The target was a DUF309 domain-containing protein from Deinococcus.

Target sequence: MRTELREGARLFNEGRYWEAHEAWEAFWRTATGNERIYVQSLILLAAALHKRWVHGRLTRRNYEKALRYLSALPDEFDGVRLQVLAREVEEALEDCRVRPRLPLLPEHGDS

Starting binder sequence: MSEEEEEFEEDDRNIRKYWELDKELEKLKKRLKKNPDLSNVEKERILKMMKEIEKMMKEVDEEEEKEEEKEKQ

Modelled complex:
């Protein structure tokens, strides 16, 4: 179900990275194909941001592994431009005022 | 057949261990805040446990960094 994927995105956008990870792990357990690769990358991105901004640790391993998973996906996936996301996360690792954002899937495209 | 899957499962296990340690650290911080009447001995014990947890979290990251450096040779 995509409910956990959307819940993780909401939590990620709020900077609640460990909670986003828990929601995305629930999705990951049954995910397959490109959706599995995608959520694996999201889990790694959330871990990198959490370590950086909650514990003051700058390690690039989780971020670099996330990039490898993202490179296996189309340039745009699930409404997300993956290279833009990767850039926003890299900027956020350097500057806490940068907030990476995932789109929250609307029920219809009109605003 | 599942080498990529085993790699992520190991990564997720390490991330999960990191999160579980972080949860324990937060419980200890809350215990200190919630119980200002703890004796100095009890406070020191809790602070020592917190320091040990933080060291374990750092070790998880460092072990992964060493593995990556070996593979670059």
């Amino acid at each position: 179900m995509r409910t956990e994927l959307r819940e993780g995105a909401r939590l990620f956008n709020e900077g609640r990275y460990w909670e986003a990870h828990e929601a995305w792990e629930a999705f990951w357990r049954t995910a397959t194909g490109n959706e599995r690769i995608y959520v694996q990358s999201l889990i790694l991105l959330a871990a990198a941001l959490h370590k950086r901004w909650v514990h003051g640790r700058l390690t690039r391993r989780n971020y670099e592994k996330a990039l490898r998973y993202l490179s296996a996906l189309p340039d745009e996936f699930d409404g997300v431009r993956l290279q833009v996301l990767a850039r926003e996360v890299e900027e956020a690792l350097e500057d806490c005022r940068v907030r990476p954002r995932l789109p929250l899937l609307p029920e219809h495209g009109d605003s | 057949m599942s080498e990529e899957e085993e790699e992520f499962e190991e990564d997720d296990r390490n991330i999960r261990k990191y999160w579980e340690l972080d949860k324990e650290l937060e419980k200890l911080k809350k215990r200190l805040k919630k119980n200002p009447d703890l004796s100095n001995v009890e406070k020191e014990r809790i602070l020592k446990m917190m320091k040990e947890i933080e060291k374990m979290m750092k070790e998880v990251d460092e072990e992964e960094e060493k593995e990556e450096e070996k593979e670059k040779q």

Every structure and outcome here is a computed prediction, with no affinity measurement behind it.

## Candidate 1: D22G and K58Q

The binder's D22, in helix 1, hydrogen-bonded to target H50, while its K58, in helix 2, grazed target R57. With glycine and glutamine in their places, the candidate ranked lower than the parent sequence and could not be placed reliably on the target. Glycine cannot make that side-chain bond and tends to loosen helices, though neither edit was tested alone.

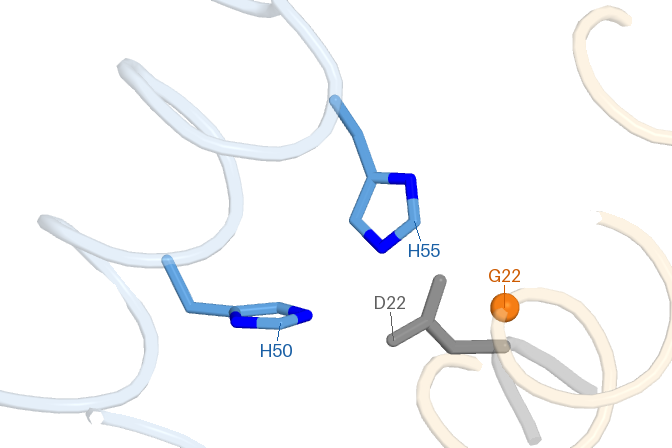
D22G beside target H50 and H55, with the old side chain gray, the new one orange and target residues blue. Dashes in these pictures mark polar contacts in a single prediction; a bond that most other predictions lack is treated as absent in the text.

## Candidate 2: K29M

Binder K29, in helix 1, had no lasting contact with the target. Methionine there was inferior by the score. The predicted binding arrangement again became uncertain, and the contacts do not explain why.

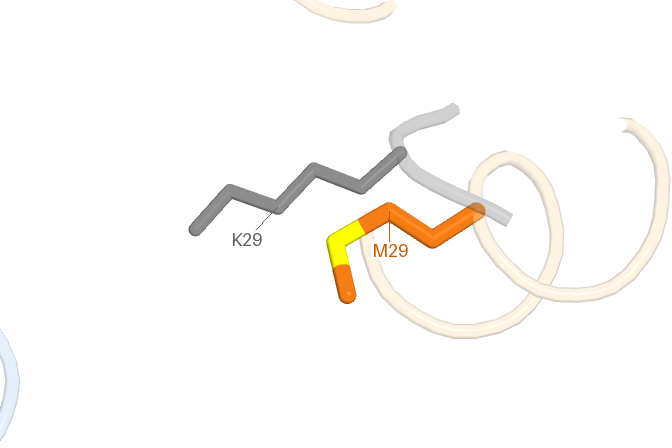
K29M, with no target residue near enough to draw.

## Candidate 3: E65Q

In helix 2, binder E65 only brushed target T59. Removing its charge left the ranking essentially unchanged, so the parent sequence stayed. The glutamine found no regular partner, suggesting a peripheral position.

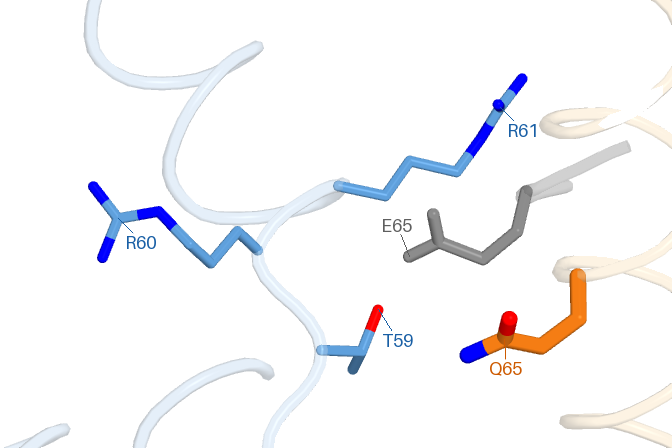
E65Q near target T59, R60 and R61.

## Candidate 4: D12H and S39A

Binder D12, in helix 1, hydrogen-bonded to target H21 but sat near the like charge of target E25. The binder's loop residue S39 had no consistent target contact. This pair ranked higher and became the parent sequence.

H12 hydrogen-bonded to target E25 and rested against both it and target W28, while A39 stayed out of contact. Trading repulsion for a hydrogen bond was the likely benefit, although the edits came together.

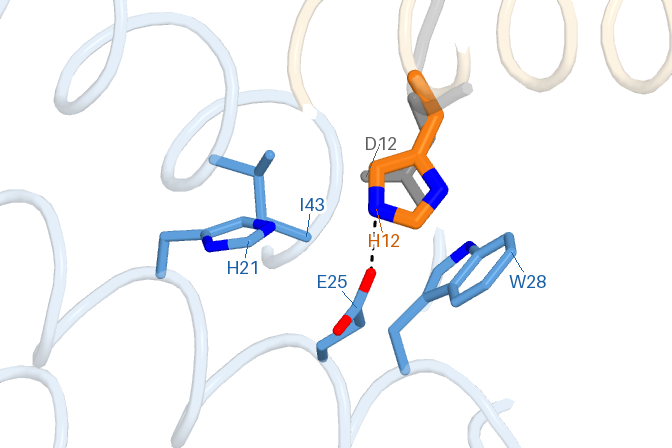
D12H among target H21, E25, W28 and I43.

## Candidate 5: R16M and E26M

In the new parent sequence, R16 formed a salt bridge with target E25, and E26, farther along helix 1, had no stable partner. Methionine at both positions was superior by the score, and both edits were kept.

M16 lay against target H21 and E25, while M26 made no lasting contact. Nonpolar packing may have compensated for the lost bridge, but the credit could not be divided.

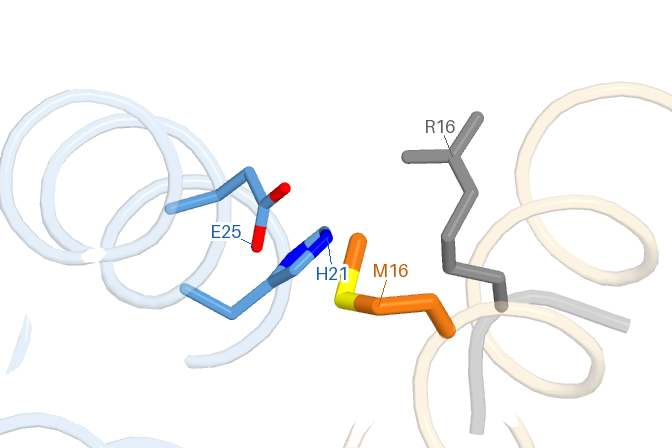
R16M beside target H21 and E25.

## Candidate 6: E9M and I15L

In helix 1, binder E9 leaned on target W28, and binder I15 nestled against target L44 and A47. The candidate ranked far lower.

M9 still met W28, but L15 kept only A47. Binder F8 also lost its packing against target R36 and I37 and its backbone hydrogen bond to target Q40. One or both edits apparently changed how the helix sat.

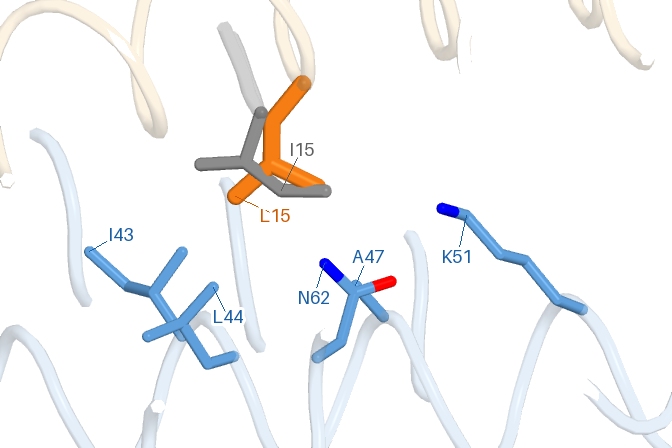
I15L among target I43, L44, A47, K51 and N62.

## Candidate 7: D11V and I15L

The same leucine edit was paired with one at binder D11, which made a salt bridge to target K65 and a hydrogen bond to target Y69. The result was inferior by the score.

V11 still touched K65 but could form neither polar bond. L15 merely skimmed its surroundings, and binder F8 lost the same contacts as before. Leucine branches farther from the backbone than isoleucine and may have fitted poorly, though it was never tested alone.

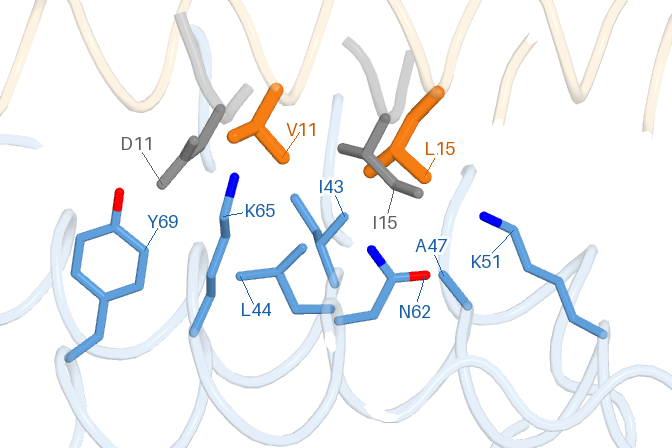
I15L and D11V with target I43, L44, A47, K51, N62, K65 and Y69.

## Candidate 8: N14Q

Binder N14, in helix 1, had no dependable target contact. Lengthening it to glutamine produced a higher-ranking design, which became the parent sequence.

Q14 hydrogen-bonded to target K65. In helix 2, binder E64 gained a hydrogen bond to target N62 and binder E68 met target R61, though binder E7 lost its bridge to target R68. Extra reach plausibly helped, as might glutamine's greater preference for helices.

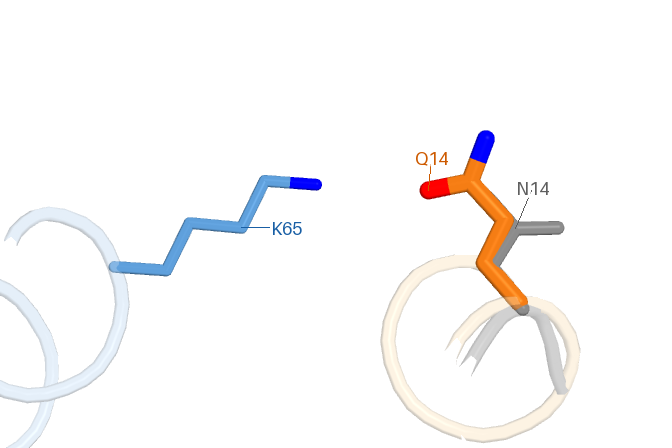
N14Q beside target K65.

## Candidate 9: E9L

Binder E9 now both lay against target W28 and formed a salt bridge with target R36. Leucine in its place was far inferior by the score.

The W28 contact survived, but the bridge disappeared, and binder F8 again came away from target R36, I37 and Q40. Both nonpolar replacements at position 9 had accompanied this shift, suggesting that the glutamate helped position this end of the helix.

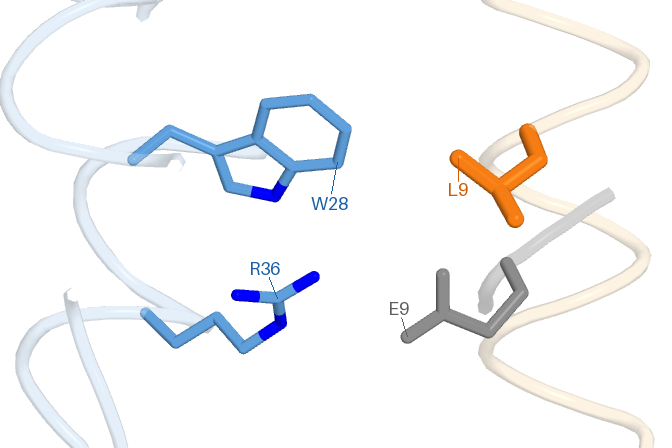
E9L beside target W28 and R36.

## Candidate 10: W19M and D22S

Midway along helix 1, binder W19 spread across target Y17, W18, H21, A46, A47 and H50. Binder D22 touched target W18 and hydrogen-bonded to target H50 and H55. The two smaller side chains ranked higher and were carried forward.

M19 retained target W18, H21, A47 and H50, along with a backbone hydrogen bond to W18, and S22 preserved both histidine bonds. Binder M26 gained contact with H50 and binder E7 recovered target R68, although binder Q14 let go of target K65. Less bulk may have let the helix settle better, but neither edit was isolated.

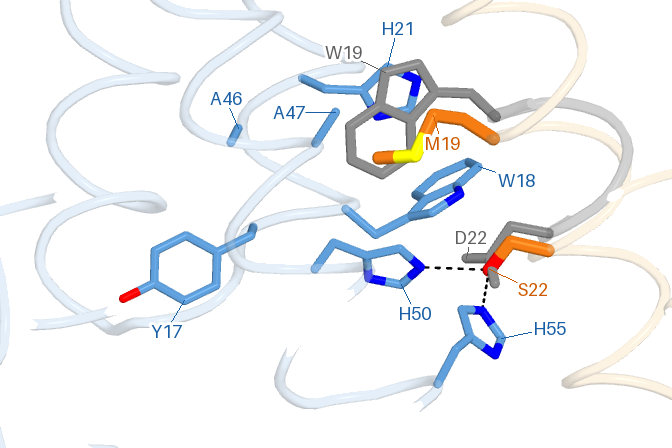
W19M and D22S with target Y17, W18, H21, A46, A47, H50 and H55.

## Candidate 11: E7S and L25M

Within helix 1, binder E7 was bridged to target R68, and binder L25 just reached target H55. The candidate ranked about level and was not adopted. S7 gave up the bridge and only grazed target Y69, while M25 pressed against H55. Either the effects were small or they cancelled.

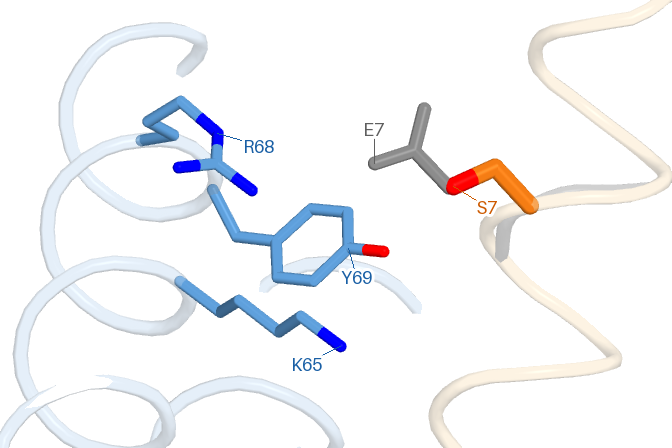
E7S near target K65, R68 and Y69.

## Candidate 12: M57L and D61E

In helix 2, binder M57 rested on target H55, and binder D61 formed a salt bridge with target K51. These conservative edits ranked lower.

L57 scarcely reached H55, and E61 paired with target R57 instead of K51. Binder E64 lost its hydrogen bonds to target R61 and N62, and binder E68 left R61. Helix 2 seemed to have loosened its hold.

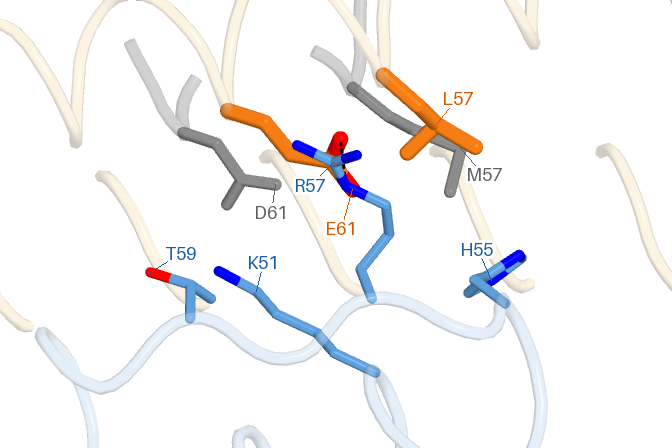
D61E and M57L with target K51, H55, R57 and T59.

## Candidate 13: Y18F and D61E

Here D61E came with an edit at binder Y18, which lay against target K51, D61's charge partner. The score showed no real difference, and the parent sequence remained.

F18 touched target K51, H55 and R57, while E61 bridged to both K51 and R57. Glutamate was therefore tolerable in this setting, which cast suspicion on M57L in the previous candidate without proving it responsible.

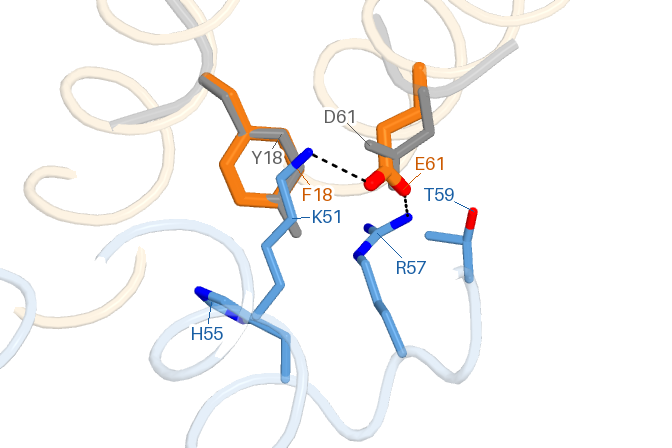
D61E and Y18F with target K51, H55, R57 and T59.

## Candidate 14: I15R and E71R

Binder I15 occupied the nonpolar patch at target L44 and A47, while binder E71, late in helix 2, was bridged to target R68. Arginine at both sites proved inferior by the score.

R15 lay along target I43, L44 and A47 and reached target E25 for a salt bridge. R71, however, faced the like charge of target K65, and neither it nor binder E7 paired with R68. That repulsion, or placing a charge in a nonpolar patch, could have outweighed the new bridge.

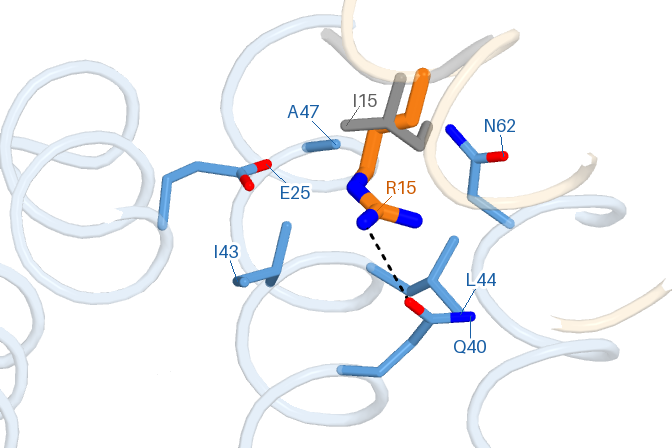
I15R among target E25, Q40, I43, L44, A47 and N62.

## Candidate 15: E7S and Y18F

Two earlier edits were combined, replacing binder E7, the partner of target R68, and binder Y18, which rested on target K51. The ranking hardly moved, and neither was kept. S7 again lost the bridge, and F18 again met target K51, H55 and R57. Neither that bridge nor the tyrosine hydroxyl appeared essential.

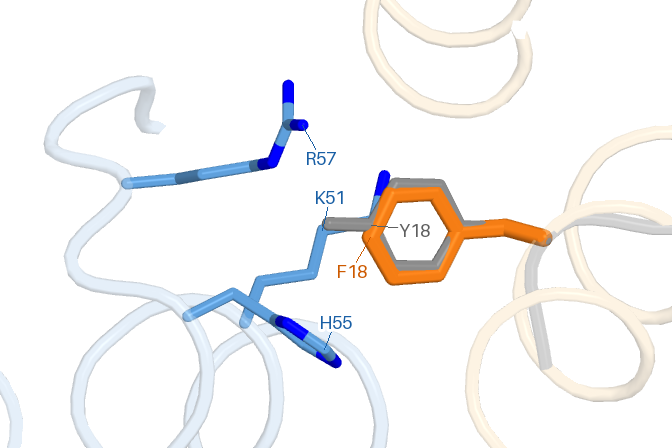
Y18F beside target K51, H55 and R57.

## Candidate 16: H12D

Binder H12 hydrogen-bonded to target E25 and leaned on target W28. Restoring the original aspartate ranked far lower.

D12 bonded to target H21 again, but lost W28 and put a negative charge beside E25. Binder F8 slipped from target R36, I37 and Q40. This single reversal supported histidine as the useful edit in candidate 4.

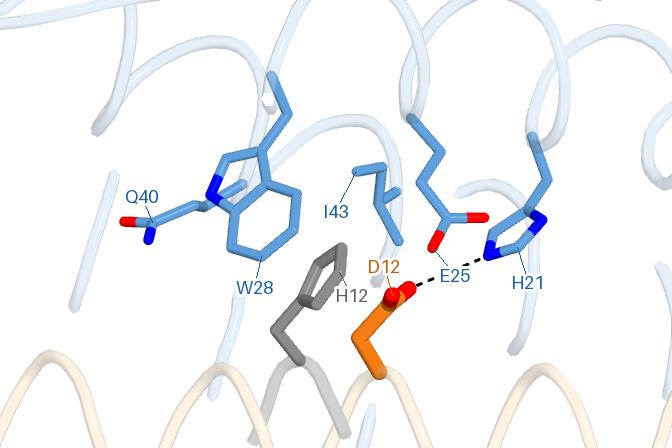
H12D among target H21, E25, W28, Q40 and I43.

## Candidate 17: E7D and E68S

Binder E7 paired with target R68, while binder E68 touched target R61 close to the like charge of target E64. The candidate was comparable by the score and was set aside. The shorter D7 lost the bridge, whereas S68 kept R61 without the repulsion. These changes may have been minor or offsetting.

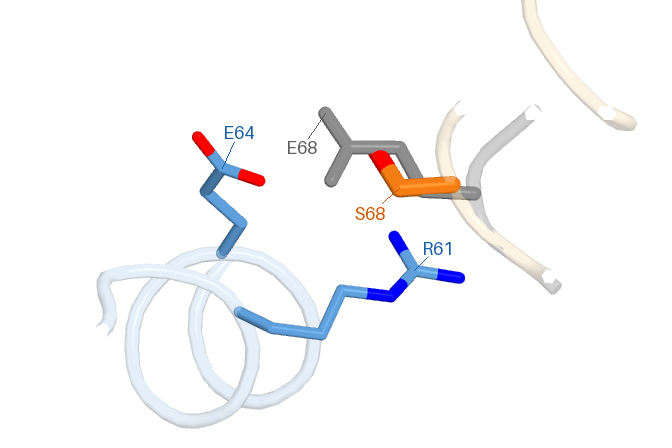
E68S beside target R61 and E64.

## Candidate 18: H12E

Glutamate next replaced the binder histidine that contacted target E25 and W28. By the score, it was far inferior.

E12 kept W28 and hydrogen-bonded to target H21, yet it too sat near E25, and binder F8 shifted as before. Since both acids fared badly whether or not they touched W28, repulsion in place of the E25 hydrogen bond was the likelier cause.

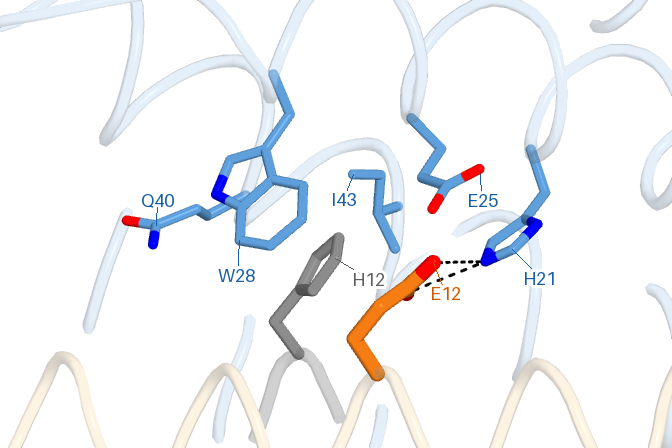
H12E among target H21, E25, W28, Q40 and I43.

## Candidate 19: K58S

Binder K58 made only glancing contact with target R57. Serine ranked about equally, so the parent sequence stood. S58 was just as marginal, and this tolerance hinted that D22G had been the costlier edit in candidate 1.

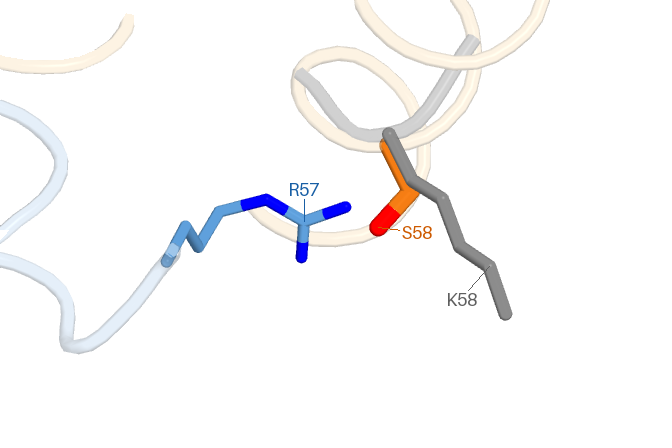
K58S near target R57.

## What the predictions favored

The best design was candidate 10, carrying D12H, N14Q, R16M, W19M, D22S, E26M and S39A. It ranked far higher than the start, with a confidently predicted interface.

Final binder sequence: MSEEEEEFEEDHRQIMKYMELSKELMKLKKRLKKNPDLANVEKERILKMMKEIEKMMKEVDEEEEKEEEKEKQ

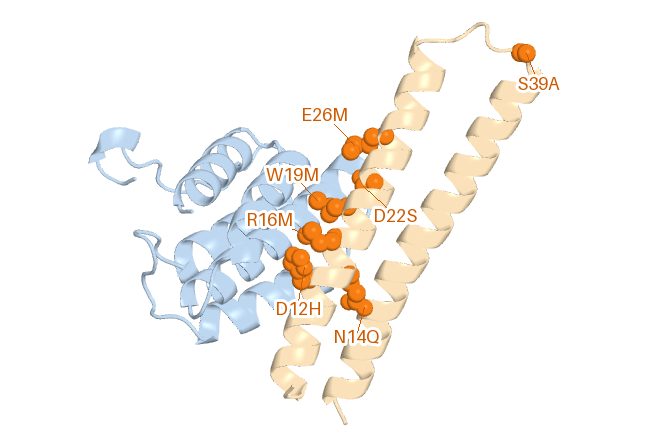
The final complex, with the target pale blue, the binder pale orange and side chains that differ from the start as orange spheres.

Helix 1 carried most of the modelled interface. The predictions favored aromatic F8 seated against target W28, R36, I37, Q40 and Y69, acidic E9 paired with target R36, and H12 hydrogen-bonded to target E25. The best design also kept acidic D11 by target K65 and Y69, and compact, nonpolar I15 on target L44 and A47.

Glutamine was preferred to asparagine at binder position 14. In paired edits, the predictions favored flexible methionines at 16, 19 and 26, along the target surface formed by W18, H21 and H50, and a small hydrogen-bonding serine at 22, facing target H50 and H55. Helix 2 added M57 against target H55 and acids at 61, 64 and 71 facing target K51 and R68. Binder positions 7, 58, 65 and 68 tolerated the edits tried, and 18 accepted either aromatic ring.

The predictions argued most strongly against an acid at binder position 12 or a nonpolar residue at 9, both of which came with F8 shifting from its seat. Methionine at 29 was also disfavored. With less certainty, because those edits came in pairs, so were replacing D11, I15 or M57, glycine at 22, and a positive charge at 71 beside the target's lysine and arginine.